# Interface review of a minibinder against an anti-sigma factor antagonist

The target is an anti-sigma factor antagonist from Pseudomonadales, possibly a single domain of it.

Target sequence: MSVVTEVSPDGQKLTISIKGRFDFGRHQEFRESYERLNKKPESIVVDLKEATYLDSSALGMLLLLRDHAGGEDSDIRIVNSNSDVKKILAISNFDKLFDIYPKEEAGKDSSGEKDKPQAGHLQDKLHPGKA

Starting binder sequence: SERERRLERDAEELRRIQRALFEDWRLEREPSEGAYRRAHRRFVELFGRLADEAPELLMRVNAEYDRLVREYRAESERRELERQ

Predicted starting complex, target first:
Amino acid sequence: MSVVTEVSPDGQKLTISIKGRFDFGRHQEFRESYERLNKKPESIVVDLKEATYLDSSALGMLLLLRDHAGGEDSDIRIVNSNSDVKKILAISNFDKLFDIYPKEEAGKDSSGEKDKPQAGHLQDKLHPGKA
Amino acid sequence: SERERRLERDAEELRRIQRALFEDWRLEREPSEGAYRRAHRRFVELFGRLADEAPELLMRVNAEYDRLVREYRAESERRELERQ
């Protein structure tokens, strides 16, 4: 139920972690997480690992963050979204505005070892626009 | 008052932007990158002003949108089950 901030030692990277509900009830807390900095960070990470719920107010709050960070010049990553949150982000085409890394991409801990027996080396060439 | 009328116009415009974005997504339409950026820029301006000056109105606008999305997802799931 809270917004937790971490700033790198050099002030260049801000990490905002959302725990529990990310809705309008968090708007002041979220806004303060990036407005109270003495120094403008060069990059921002919004960590949704512990976010259980996200609605359209949260989408607006993320857009406010983007505007504050420089709009089209901003560097904001949204990480660890679960499948429901990922769908909400897709409805507004947020992948065109943010770099989005869903929770399944955290394979460095191998906790995503969920019955994927195939070698999984299909080829690095993605087929993003083949259809 | 004049301020209240402006805020109501802002809320209505935000409502329209949300629905346009939803319809583009639902219909799998790909508007130009510029159109999307302009819509989101306007969204940010309206959302920010309403959050500061009329949060209850903003909450109603967002609740309407969340209901729209929820109803669409429920309908989509039902149609998928019936087509199997």

All structures and effects on binding described here are computed predictions, not laboratory measurements.

## The first helix and the central contacts

The starting design serves as the template, the best design so far, against which each variant is judged. The first variant changes binder Leu21 to Val and Phe22 to Val, two first-helix residues that only graze target Ile91. The pair is predicted to be harmful and is dropped. No reliable bound arrangement emerges. Valine is smaller and less suited to helices, so it may unsettle the binder's fold, but the two effects cannot be separated.

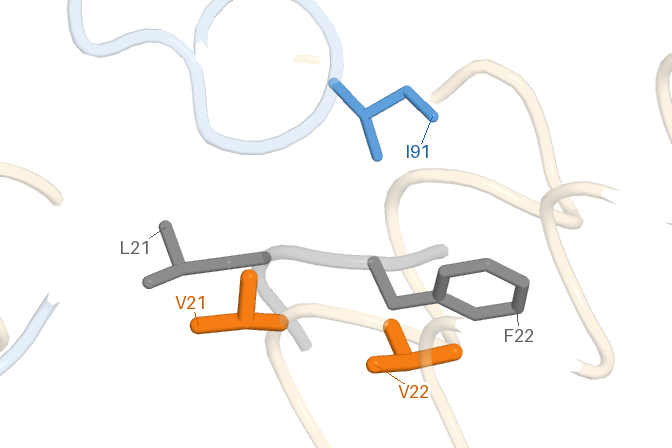
Leu21 to Val and Phe22 to Val near target Ile91, with old side chains in gray, new ones in orange and the target in blue. In every panel, a dashed line is a polar contact in that particular model; the description keeps to bonds found in a majority of the models.

Val44 to Phe is combined with Asn62 to Tyr. Val44, on the second helix, rests against target Leu63 and Asp67, while Asn62, on the third, hydrogen-bonds to target Ser56 and Ser57. This variant is expected to reduce affinity, so the template stands. Its placement on the target is uncertain, and either bulky ring could be crowding a close fit.

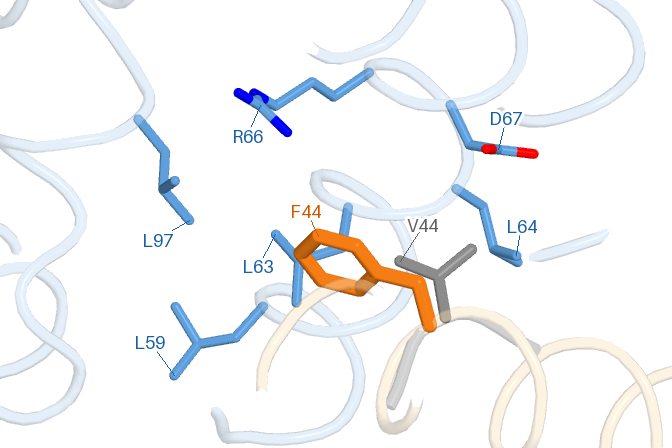
Val44 to Phe, overlaid on the template's pose near target Leu63, Leu64 and Asp67.

Phe47 to Leu alters a second-helix residue lying against target Ser57, Gly60, Met61 and Leu64. The variant is predicted to bind far worse and is discarded. Its contacts cannot be read with confidence. Glycine leaves a shallow patch on the target helix, which a flat ring probably covers better than a branched side chain.

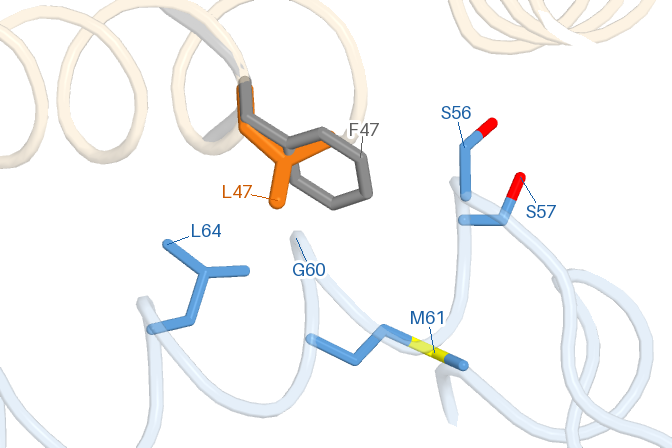
Phe47 to Leu, overlaid on the template's pose near target Ser57, Gly60, Met61 and Leu64.

Pro55 to Leu replaces a third-helix residue that touches target Phe24. A large loss of affinity is expected, and proline stays. The model finds no convincing complex. Proline may set the geometry where this helix begins, or leucine may be too large for the space.

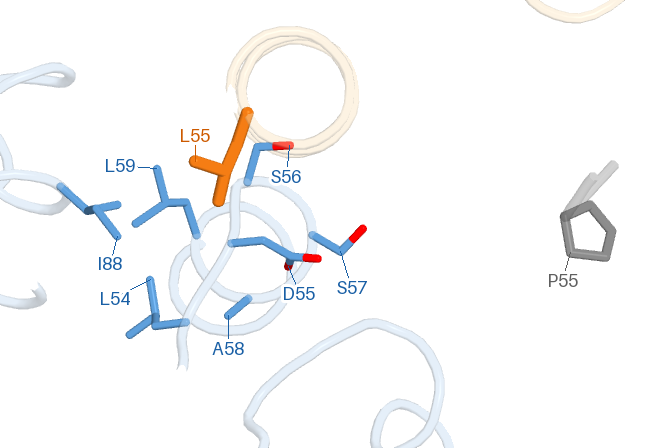
Pro55 to Leu, overlaid on the template's pose, with target Asp55, Ser56, Ser57 and Leu59 among the residues shown.

## The second helix and the loop before it

Phe43 to Trp enlarges a binder ring that contacts target Gly60 and Leu63. It is expected to enhance affinity greatly, and this variant becomes the template. Trp43 keeps the contact with target Leu63 and reaches target Leu59, Ser92 and Phe94, suggesting that the larger ring fills a mostly hydrophobic hollow more completely. Other contacts adjust too: binder Tyr65 gains a hydrogen bond to target Ser92, and binder His40 trades target Leu63 for Asn93.

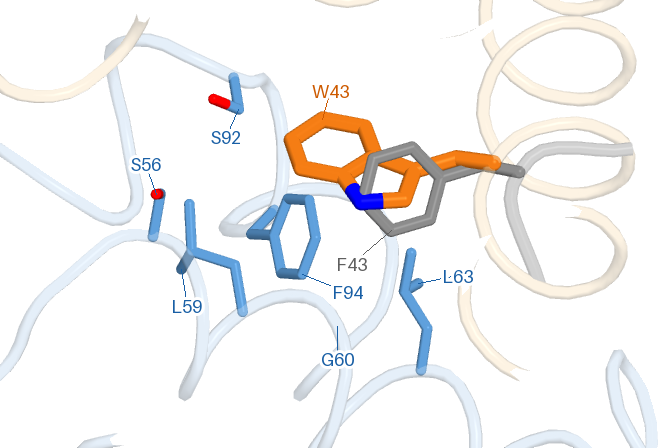
Phe43 to Trp among target Leu59, Gly60, Leu63, Ser92 and Phe94.

Tyr36 to Arg changes a residue that leans on target Lys96. The replacement is predicted to be helpful and is carried forward. Arg36 touches both Asn93 and Lys96 of the target. No salt bridge appears, so the benefit may come from a long, flexible side chain fitting this polar edge.

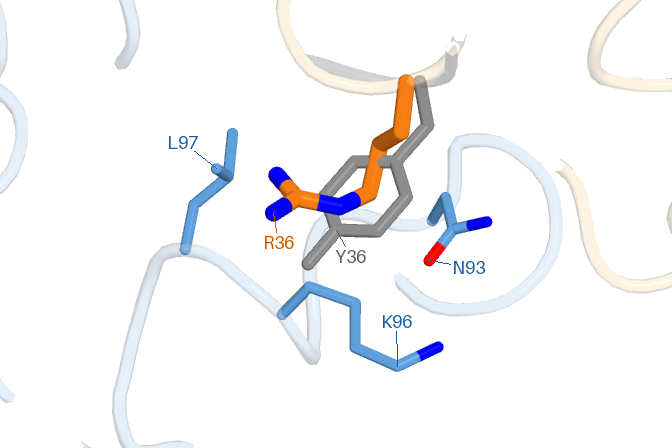
Tyr36 to Arg beside target Asn93, Lys96 and Leu97.

In the binder's loop, Glu30 to Tyr replaces the salt-bridge partner of target Lys96. Predicted binding hardly moves, and the template is kept. Tyr30 makes no lasting target contact, while binder Trp25 picks up target Ala90. The bridge probably contributes little, as is common for charge pairs exposed to water.

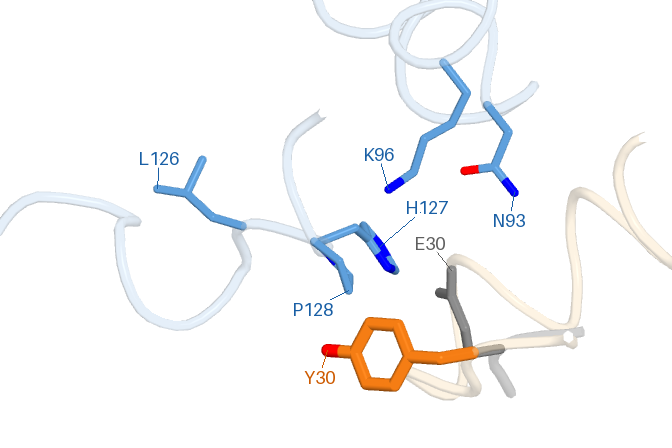
Glu30 to Tyr with target Asn93, Lys96 and Leu126 through Pro128.

Phe47 to Leu now appears alongside Trp43 and Arg36, in a template where Phe47 touches target Phe24, Ser57, Gly60, Met61 and Leu64. Once more it is predicted to be very harmful and is rejected. No dependable pose results, suggesting that the larger ring at binder position 43 cannot make up for losing this one.

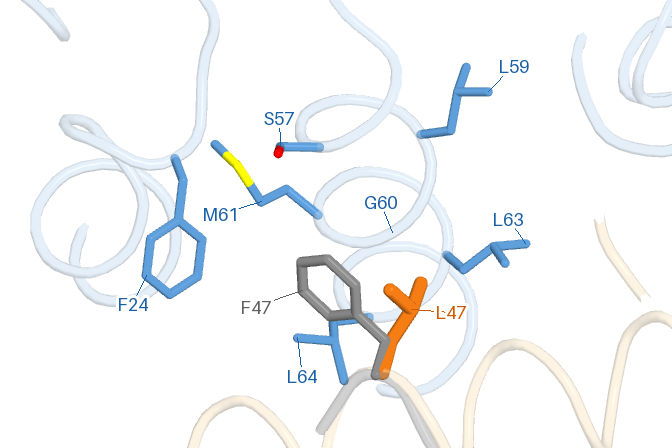
Phe47 to Leu, overlaid on the updated template's pose near target Phe24, Gly60, Met61 and Leu64.

## Hydrophobic patches and their borders

The next variant pairs Phe22 to Ala with Val69 to Ile. In the template, Phe22 contacts target Ile91, and third-helix Val69 contacts target Ile88 and Ile91. The variant is predicted to bind better, so both replacements enter the template. Ala22 only brushes target Ile91, Ile69 keeps both partners, and binder Arg73 now also meets target Ile91. Isoleucine may fill this greasy patch more snugly, although neither replacement can be credited alone.

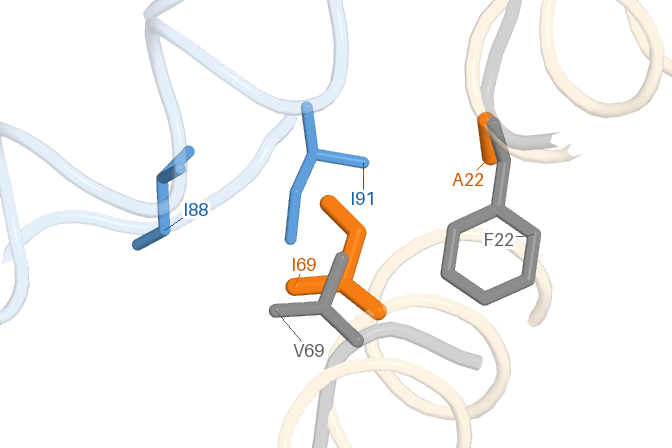
Val69 to Ile and Phe22 to Ala around target Ile88 and Ile91.

Trp43 to Asp comes with Ala51 to Met. Trp43 sits among target Leu59, Leu63, Ser92 and Phe94, and Ala51 touches target Phe24. Together they are expected to reduce affinity sharply, and neither is kept. The binder shifts: Asp43 hydrogen-bonds to target Ser56 near the like-charged target Asp55, Met51 meets target Leu97, and salt bridges to target Glu72 and Lys96 disappear. A small acid in place of a large hydrophobic ring is a plausible cause, though methionine may contribute.

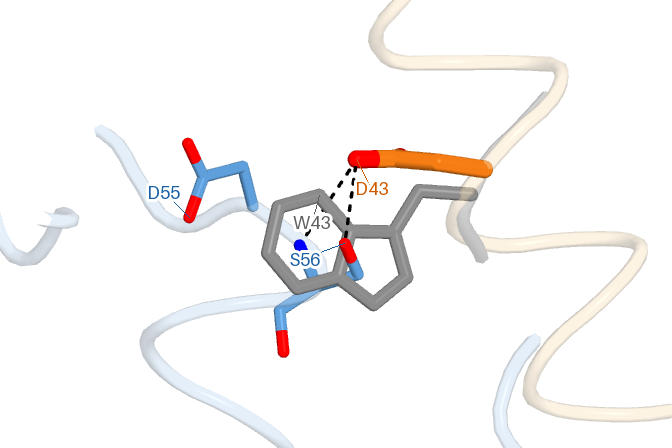
Trp43 to Asp near target Asp55 and Ser56, with the template overlaid on the variant's pose.

Arg41 to Tyr changes the second-helix residue that forms a salt bridge with target Asp67. The replacement is predicted to be harmless, but offers no gain and is not adopted. Tyr41 has no stable partner on the target, which suggests that this bridge is dispensable.

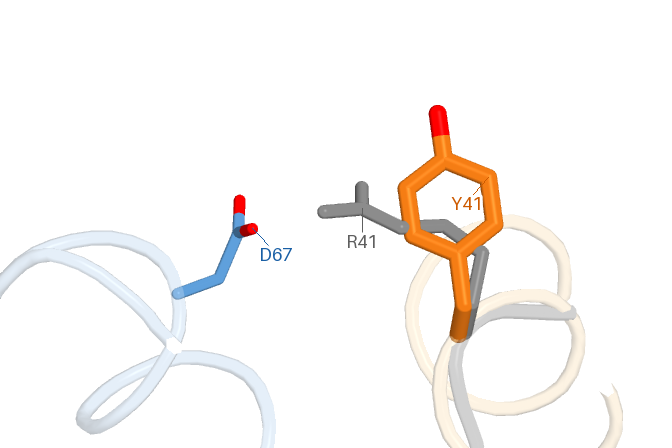
Arg41 to Tyr beside target Asp67.

Trp25 to Phe is paired with Asn62 to Leu. Trp25 lies against target Lys87 and Ile91, and Asn62 hydrogen-bonds to target Ser56 and Ser57. Affinity is expected to stay about level, leaving the template unchanged. Phe25 keeps both contacts and adds target Ala90. Leu62 touches both serines and retains the backbone hydrogen bond to target Ser56, but loses the bond to Ser57. New packing may offset that loss, or the replacements may mask each other.

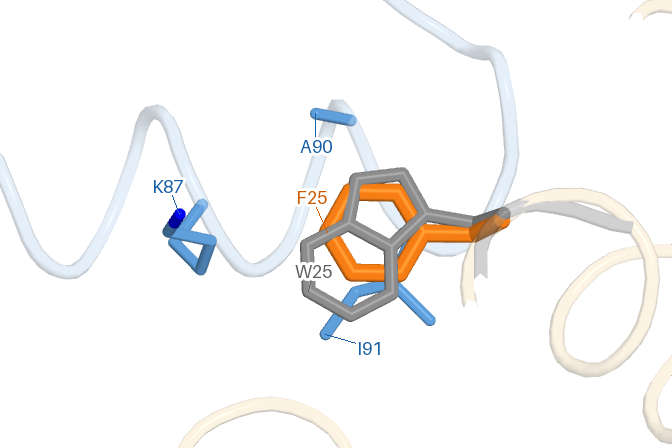
Trp25 to Phe against target Lys87, Ala90 and Ile91.

Phe47 to His alters the residue covering target Phe24, Ser57, Gly60, Met61 and Leu64. The variant is predicted to bind about equally well, and the template keeps phenylalanine. His47 still rests on target Gly60 and Leu64 and adds a hydrogen bond to target His27. Given the leucine results, a flat ring seems to matter more here than hydrophobicity alone, although the new bond may also compensate for lost packing.

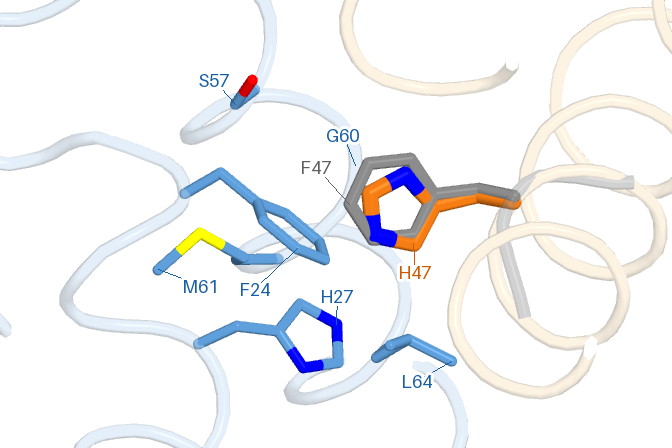
Phe47 to His among target Phe24, His27, Gly60 and Leu64.

## Polar contacts around the target's loops

Arg37 to Ala shortens a side chain that lies against target Glu72 and forms a salt bridge with it. The predicted effect is neutral, so arginine is retained. Ala37 has no persistent contact with the target, implying that this charge pair also adds little.

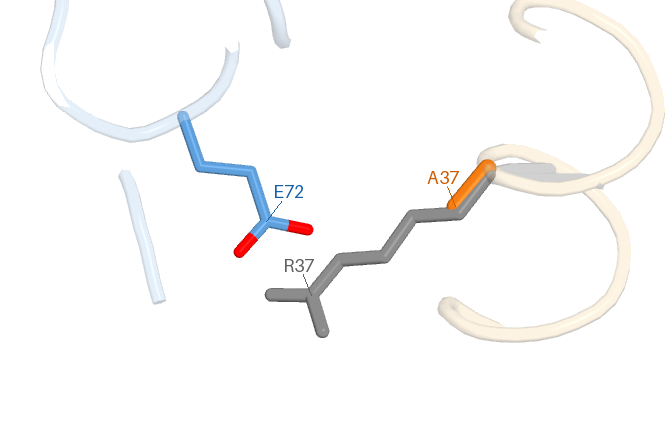
Arg37 to Ala next to target Glu72.

Glu30 to Asp keeps the charge of a residue that now hydrogen-bonds to target Asn93 as well as pairing with target Lys96. This is predicted to be harmless, and the template stays as it is. The shorter acid holds neither contact. As with tyrosine here, the interface apparently manages without them.

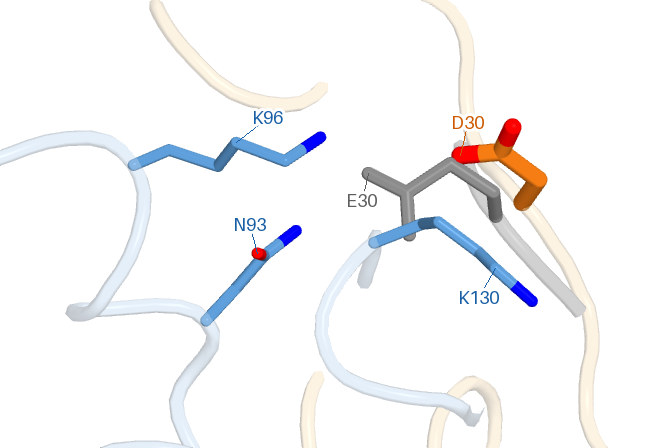
Glu30 to Asp with target Asn93, Lys96 and Lys130.

Leu21 to Glu puts a charge on a first-helix position that skims target Ile91, Ser92 and Asn93. It is expected to reduce affinity and is left out. Glu21 touches target Ser92 and hydrogen-bonds to target Asn93, so the contacts do not explain the loss. Leucine may support the binder's own packing, which would also fit the earlier valine variant.

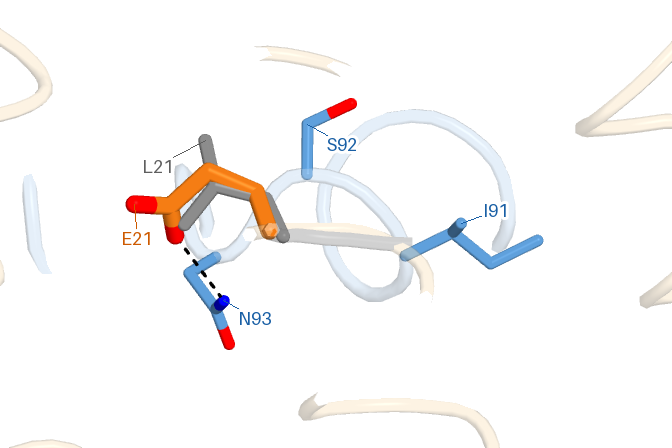
Leu21 to Glu near target Ile91, Ser92 and Asn93.

Arg37 to Lys is combined with Asp66 to Val. Arg37 pairs with target Glu72, while third-helix Asp66 hydrogen-bonds to the backbone and side chain of target Ser56, close to the like-charged target Asp55. The variant is predicted to bind far worse and is set aside. It cannot be placed reliably on the target. Since position 37 tolerates alanine, losing the Asp66 hydrogen bonds is the likelier cause, though no variant isolates it.

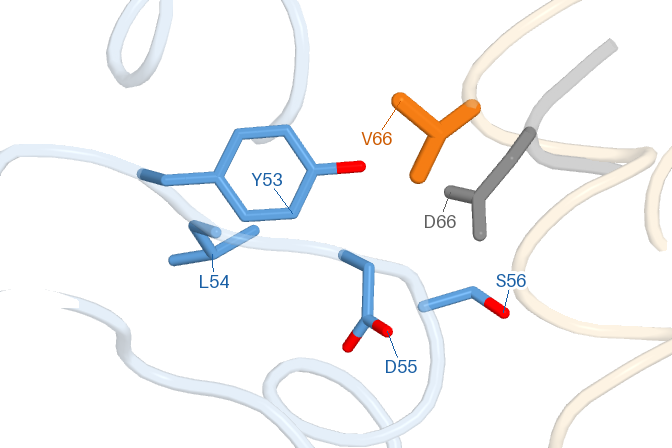
Asp66 to Val beside target Tyr53, Leu54, Asp55 and Ser56.

## The interface as a whole

The best design carries Phe22 to Ala, Tyr36 to Arg, Phe43 to Trp and Val69 to Ile. It is predicted to bind far better than the start, with a confidently modelled interface.

Final binder sequence: SERERRLERDAEELRRIQRALAEDWRLEREPSEGARRRAHRRWVELFGRLADEAPELLMRVNAEYDRLIREYRAESERRELERQ

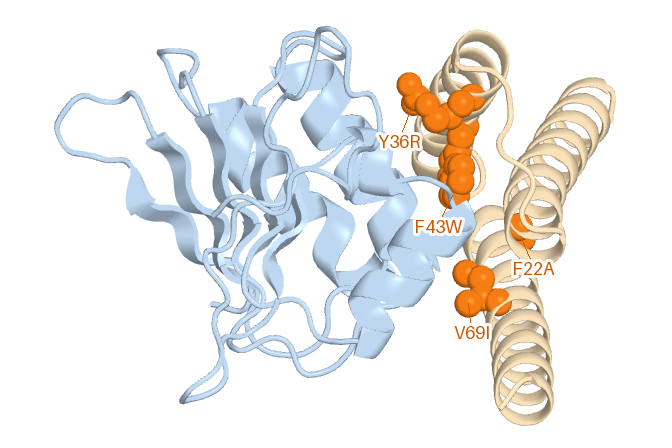
The final complex, with the target in pale blue, the binder in pale orange and side chains that differ from the start as orange spheres.

The predictions favor an aromatic core on the binder's second helix: tryptophan at 43 against target Leu59, Leu63 and Phe94, and phenylalanine or histidine at 47 over target Gly60. They also favor Arg36 beside target Asn93 and Lys96, and Ile69 against target Ile88 and Ile91, tested only together with Ala22. Binder Leu21, Pro55 and probably Asp66 are worth preserving. The salt bridges from binder positions 30, 37 and 41 each appear optional, though this does not show that all can go at once.

The predictions argue against leucine at binder position 47 or 55 and glutamate at 21. They also disfavor the pairs Val21 with Val22, Phe44 with Tyr62, Asp43 with Met51, and Lys37 with Val66. Overall, modelled affinity depends more on well-fitted rings over the target's hydrophobic surface than on any one of the salt bridges tested.